Engineer: The starting design is a 92-residue minibinder against a Streptomyces protein of peptidase inhibitor family I36. How does it sit?

Target: MNARRKFLSVGAATVAALGATLVTAPDASARSMRGCDFPRVCFYKTQADYDAHRPTAAYKDVTSGFQKLGSRARGSVKAVNTRNDDGAIVTFANKPGTVCVQADSWWHFGSDVVTHIRIVDSPTC

Starting binder: GLKLLEELSKALSKVFKFAPKDTKQVKRAFQYIFNDFFEEKLRSKLSDKQWEKLVELQQKYQKMIREAKDPEEIEKLFNEFMKEVEKIIKSQ

Predicted starting complex, target first:
Amino acid sequence: MNARRKFLSVGAATVAALGATLVTAPDASARSMRGCDFPRVCFYKTQADYDAHRPTAAYKDVTSGFQKLGSRARGSVKAVNTRNDDGAIVTFANKPGTVCVQADSWWHFGSDVVTHIRIVDSPTC
Amino acid sequence: GLKLLEELSKALSKVFKFAPKDTKQVKRAFQYIFNDFFEEKLRSKLSDKQWEKLVELQQKYQKMIREAKDPEEIEKLFNEFMKEVEKIIKSQ
């Protein structure tokens, strides 16, 4: 076991991650996150896409109904919502119910297969 | 499980002590904890039912935290959230 593993614990990694988030988190009026530019809701097909700051799909229209996600968004691992006043409601193929990707936030889908989006005129849906 | 949650709770207490005035960044830290940290570290240890309860809980608290008027209210909501998470983890 190398010396790095001996001196790093889950707690220390957690504190470092939170500190980095709070110190380096952007506070921008023209918000961009993970390559997703305001006023988009962006999807990332793979973790590699997210890590590379490279959205694979983006949506920006507020709609009265759900839109079916295209192939570059469907089943994504992450979504980022750069909007200030609008939430993005998403639905799934493999479970009932919805998730709100709230304004100025992001969501990790994991094994949930995201299929539809509706951007709504409420930051918390 | 519970040891990981205790370490996270201690880290959060330090965050609130050092940055009490920046409600926007504290709100983002809450989002990071659930969507990146919890999903990465806890999901595999929980049943699907337990995880669904955590998702519902997170959505509820994210809304309350977004609507909170000051950092003291946000810290209270974080503490309540962590207590509810502990209950869910302890459930079968």

Analyst: Its first helix lies against a hydrophobic target helix, around Val15 and Leu18. Its second spans that helix and the target strand carrying Trp106, Trp107 and His108. Its third meets that strand and the loops bearing Ala103 and Thr124. Every structure and outcome here is a prediction, unconfirmed by experiment.

Engineer: What happens with Arg66 to Gln and Glu67 to Ser, in the binder's third helix?

Analyst: By the model, that variant is far less likely to bind. Arg66 rested against the target's Ala103 and hydrogen-bonded to its backbone, while Glu67 had no stable contact. No reliable placement emerges for the variant. Losing arginine's reach may matter, but the two mutations cannot be separated.

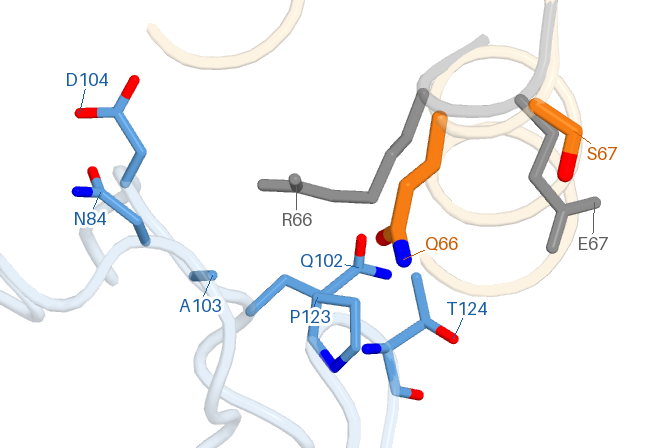
Arg66 to Gln and Glu67 to Ser overlaid on the earlier pose near target Ala103 and Asp104, with old side chains gray, new ones orange and target residues blue. In every panel, a dashed line is a polar contact in that particular model; the text goes by what most predictions agree on, which may be fewer bonds.

Engineer: And Phe37 to Tyr, in the second helix?

Analyst: The predicted chance of binding is about the same, so the starting design remains the current lead. Phenylalanine lay against the target's Thr14, which tyrosine only grazes. The binder shifts, losing Asn35's hydrogen bond to target His108 and Arg43's salt bridge to target Asp112. The added hydroxyl seems tolerated without helping.

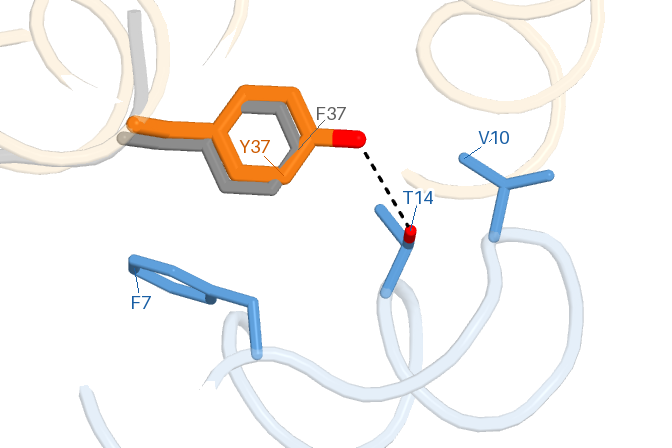
Phe37 to Tyr beside target Phe7, Val10 and Thr14.

Engineer: What about Gln31 to Leu, in the same helix?

Analyst: Binding becomes far less likely in the model. Gln31 sat against the target's Ser105 and Trp106 and hydrogen-bonded to the Trp106 backbone. Leucine's side chain cannot make that bond, and the complex has no dependable pose. I infer that this strand edge wants a polar partner.

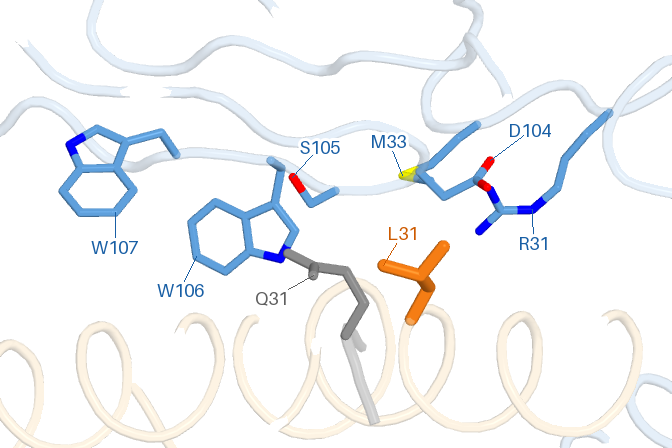
Gln31 to Leu near target Ser105, Trp106 and Trp107.

Engineer: Suppose Gln31 to Asp comes with Leu8 to Phe and Phe34 to Tyr.

Analyst: The model rates that less likely to bind. Leu8, in the first helix, only brushed the target's Leu18, and Phe34 leaned on its Trp107. The new arrangement is uncertain. Aspartate is polar but normally cannot donate a hydrogen bond as glutamine does, which could contribute, though either aromatic change might too.

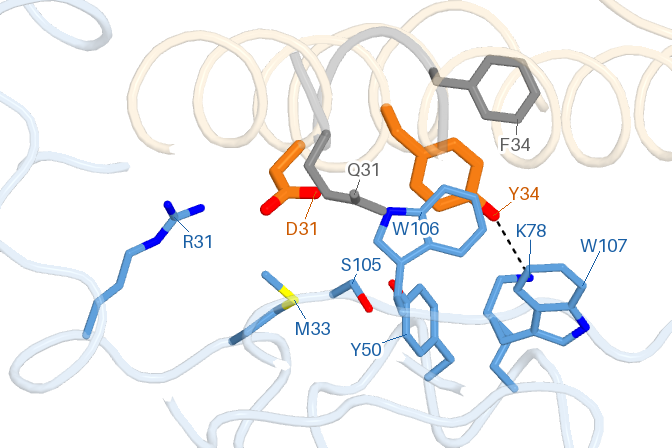
Gln31 to Asp and Phe34 to Tyr near target Lys78, Trp106 and Trp107.

Engineer: How do Gln25 to Met and Gln31 to Met fare together?

Analyst: They make binding less likely, by the model. Gln25, early in the second helix, touched the target's Leu22, a reasonable neighbor for methionine. At position 31, however, methionine keeps the length and drops the amide. That is a plausible cost, but without a trustworthy pose or separate variants it remains a guess.

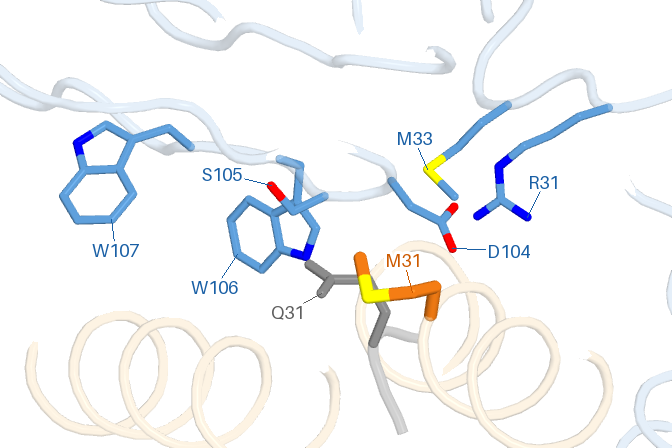
Gln31 to Met near target Asp104, Ser105 and Trp106.

Engineer: Next, Leu12 to Ile, Val26 to Leu and Asn35 to Gln?

Analyst: This variant is predicted to be far less likely to bind. Leu12 and Val26 had no lasting target contact, whereas Asn35 hydrogen-bonded to the backbone of target Trp106 and His108 and nestled against Trp107. The model cannot place the variant with confidence. Glutamine's extra carbon may push the amide out of register, although the other mutations could disturb the binder's own packing.

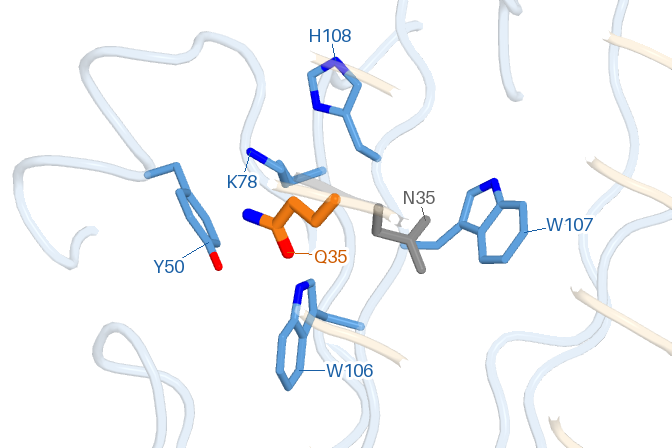
Asn35 to Gln overlaid on the earlier pose, by target Trp106, Trp107 and His108.

Engineer: What of Glu7 to Asp, Gln25 to Ile and Asp36 to Met?

Analyst: Less likely to bind, the model says. Glu7, in the first helix, lay over the target's Gly11, Gln25 met its Leu22, and Asp36 formed a salt bridge with its Lys78. The variant has no settled pose. Methionine removes that charge pairing, while aspartate and isoleucine favor helices less than the residues they replace, so several causes are possible.

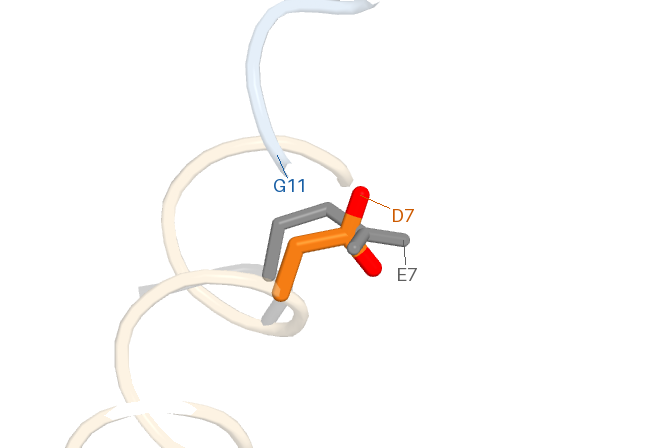
Glu7 to Asp overlaid on the earlier pose, beside target Gly11.

Engineer: And Glu39 to Val alone, in the second helix?

Analyst: By the model it is more likely to bind, and it becomes the current lead. Glutamate touched the target's His108, and valine touches both His108 and Trp107. A compact nonpolar group probably suits these rings better than a carboxylate. The binder also shifts. Its Gln31 trades the target's Trp106 backbone for that of Asp104. Its Asn35 gains a hydrogen bond to target Ser105 and now bonds to His108 backbone to backbone.

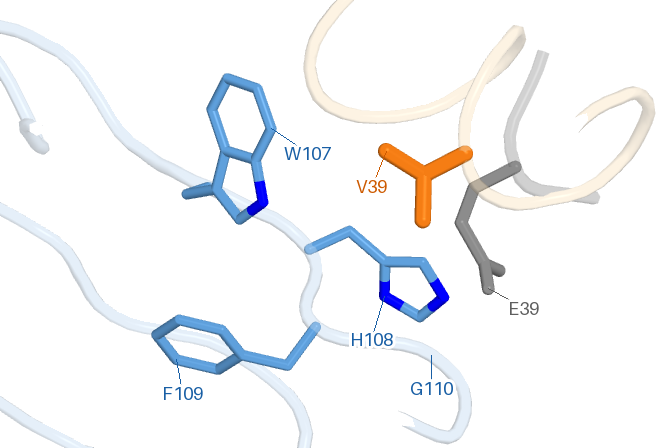
Glu39 to Val beside target Trp107 and His108.

Engineer: With Val39 in place, what does Phe37 to His do?

Analyst: It leaves the design far less likely to bind in the prediction. Phe37 only skims the target's Thr14 in the current lead, and the histidine variant cannot be placed reliably. So light a contact does not explain the drop. Perhaps a smaller, more polar ring supports the binder's own packing poorly.

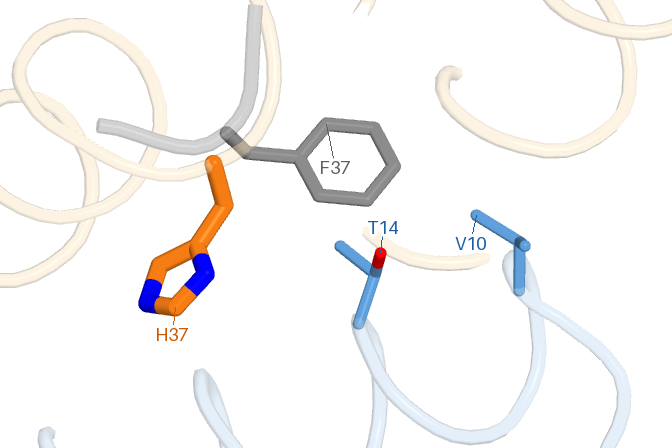
Phe37 to His overlaid on the earlier pose, near target Val10 and Thr14.

Engineer: Then Phe37 to Val?

Analyst: The model finds that less likely to bind. Valine has no consistent target contact, and other contacts go too: binder Val15 with target Leu22, binder Phe34 with target Trp107, and binder Asn35's hydrogen bond to target Ser105. Since tyrosine was tolerated earlier, a large six-membered ring here may hold the surrounding interface in shape.

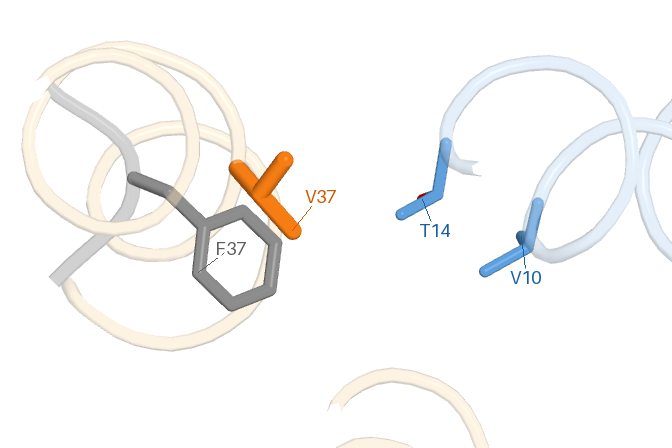
Phe37 to Val near target Val10 and Thr14.

Engineer: What about Leu8 to Lys, in the first helix?

Analyst: Binding is again predicted to be less likely. Neither residue holds a contact with the target, but the binder's Val15 loses touch with target Leu22. The effect looks indirect, with the charge possibly unsettling how this helix packs.

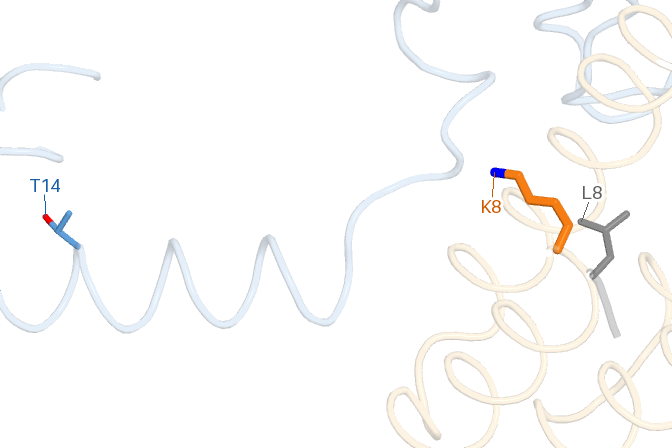
Leu8 to Lys near target Thr14.

Engineer: How about Val55 to Arg with Gln62 to His, both in the third helix?

Analyst: That pair is more likely to bind, by the model, and joins Val39 in the current lead. Arg55 keeps valine's contact with target Trp107 and adds a hydrogen bond to the His108 backbone, as suits a long side chain with a polar tip. His62 stays against target Gln102 but lacks glutamine's bond to Ser105.

Elsewhere, binder Gln31 returns from the target's Asp104 backbone to Trp106, and binder Asn35 gains bonds to target Lys78 and the His108 backbone. Binder Arg28 loses its contact with Trp106 and its bond to the Asp104 backbone. Neither mutation can take the credit alone.

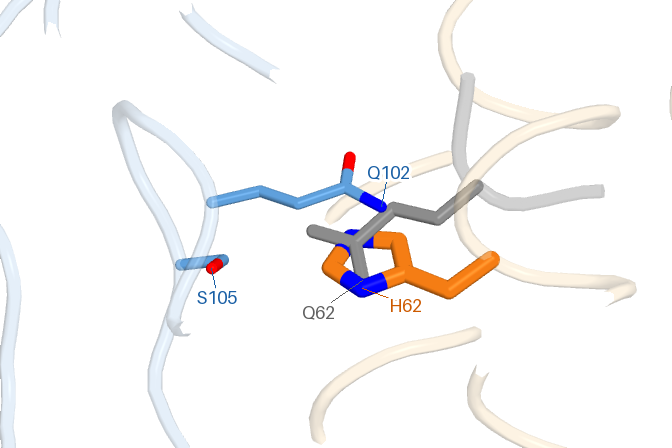
Gln62 to His beside target Gln102 and Ser105.

Engineer: What follows from Arg28 to Ile, in the second helix?

Analyst: The model makes this far less likely to bind. Arginine formed a salt bridge with the target's Asp104, whereas isoleucine merely brushes the target's Ala25, Pro26, Ala28 and Trp106. The binder moves, and its Asn35 loses hydrogen bonds to target Lys78 and His108. The charge pair apparently helps position the whole helix.

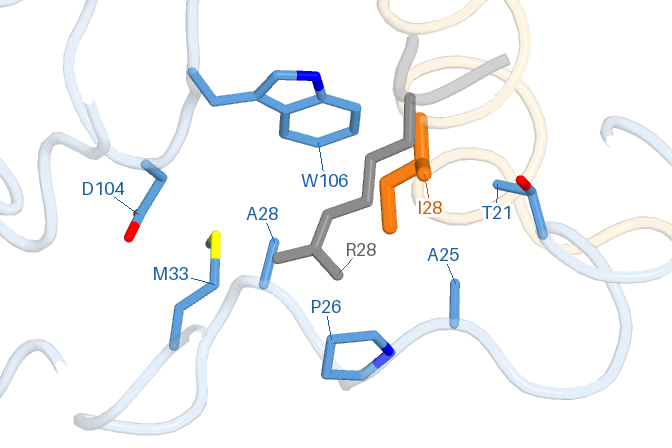
Arg28 to Ile among target Ala25, Pro26, Asp104 and Trp106.

Engineer: And Glu40 to Ala with Arg55 to His?

Analyst: Together they are far less likely to bind, according to the model. Glu40, in the second helix, had no regular target partner, while Arg55 engaged target Trp107 and the His108 backbone. No convincing pose remains. Histidine may be too short for that hydrogen bond, but valine once served without it, so ring shape or the loss of Glu40 could also matter.

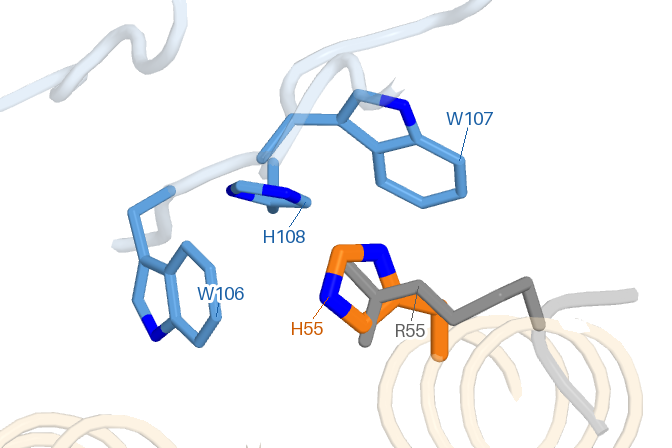
Arg55 to His near target Trp106, Trp107 and His108.

Engineer: What about Tyr32 to Met and Ser44 to Trp, both in the second helix?

Analyst: Predicted binding is far less likely. Tyr32 rested on the target's Leu18, and Ser44 made no persistent contact. The variant's placement is unclear. Flexible methionine may cover the target helix less well than a broad ring, or tryptophan's bulk may interfere.

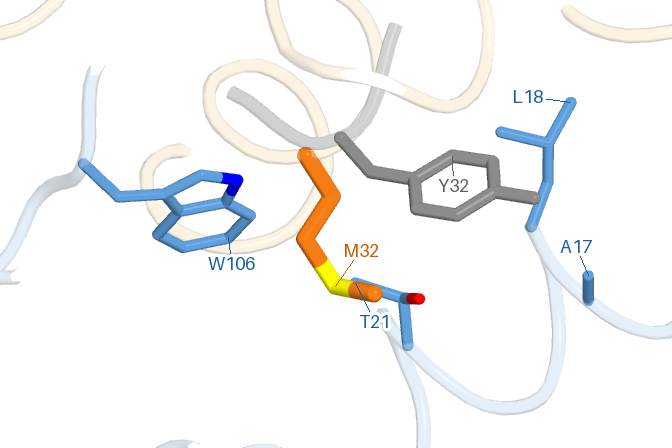
Tyr32 to Met overlaid on the earlier pose, near target Ala17, Leu18 and Thr21.

Engineer: How does the design respond to Lys24 to Arg, Gln31 to Asn and Arg66 to His?

Analyst: It is more likely to bind, by the model, and this variant becomes the current lead. Arg24 keeps lysine's salt bridge to target Asp104 and also lies against that residue. Asn31 preserves the contacts with target Ser105 and Trp106, including the backbone hydrogen bond, which fits a preference for an amide. His66 rests on target Pro123 and Thr124 instead of Ala103, so arginine is not essential there.

Binder Arg28 regains target Trp106, while binder His62 and Lys63 gain hydrogen bonds to target Ser105 and Thr124, respectively. The benefit belongs to the three mutations as a set.

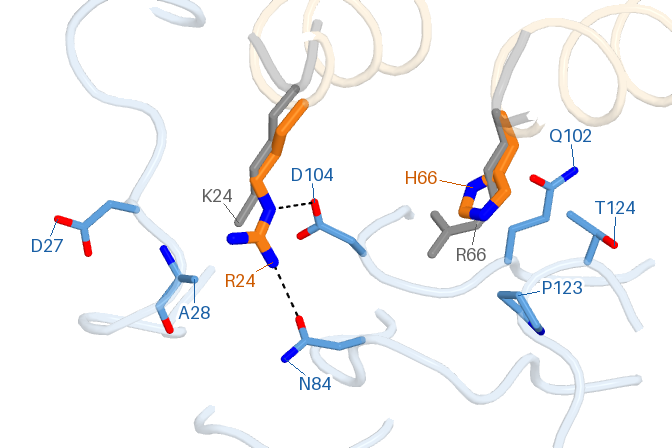
Arg66 to His and Lys24 to Arg near target Asp104, Pro123 and Thr124.

Engineer: Which design comes out best overall?

Analyst: That last variant, carrying Arg24, Asn31, Val39, Arg55, His62 and His66. By the model it is far more likely to bind than the start, and its interface is predicted with confidence.

Final binder: GLKLLEELSKALSKVFKFAPKDTRQVKRAFNYIFNDFFVEKLRSKLSDKQWEKLRELQQKYHKMIHEAKDPEEIEKLFNEFMKEVEKIIKSQ

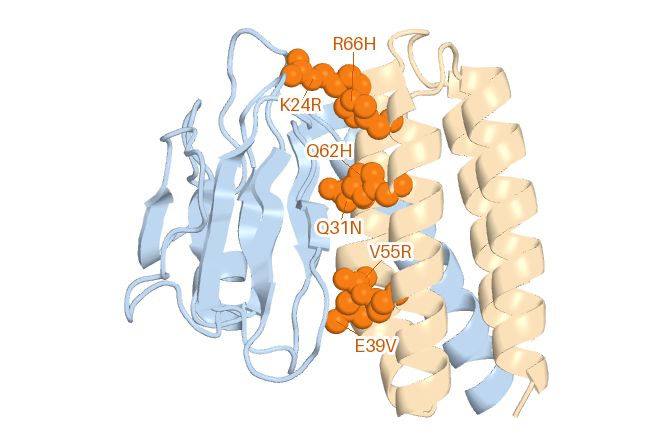
The whole final complex, with the target pale blue, the binder pale orange and side chains that differ from the start as orange spheres.

Engineer: So what does this target want from a binder?

Analyst: The predictions favor hydrogen bonding to the backbone of the target's Trp106 to His108 strand, through amides at binder positions 31 and 35 and arginine at 55. They favor small, nonpolar Val39 beside target His108, and positive charges at binder positions 24 and 28 facing target Asp104. Histidines at binder positions 62 and 66 fit the nearby loops, though their individual value is unresolved.

Along the target's hydrophobic helix, they favor nonpolar contacts from binder Ala11, Leu12, Val15 and Tyr32, with phenylalanine or tyrosine at 37. In the binder, they argue against leucine at 31, isoleucine at 28, histidine or valine at 37 and lysine at 8, even though positions 37 and 8 make little direct contact.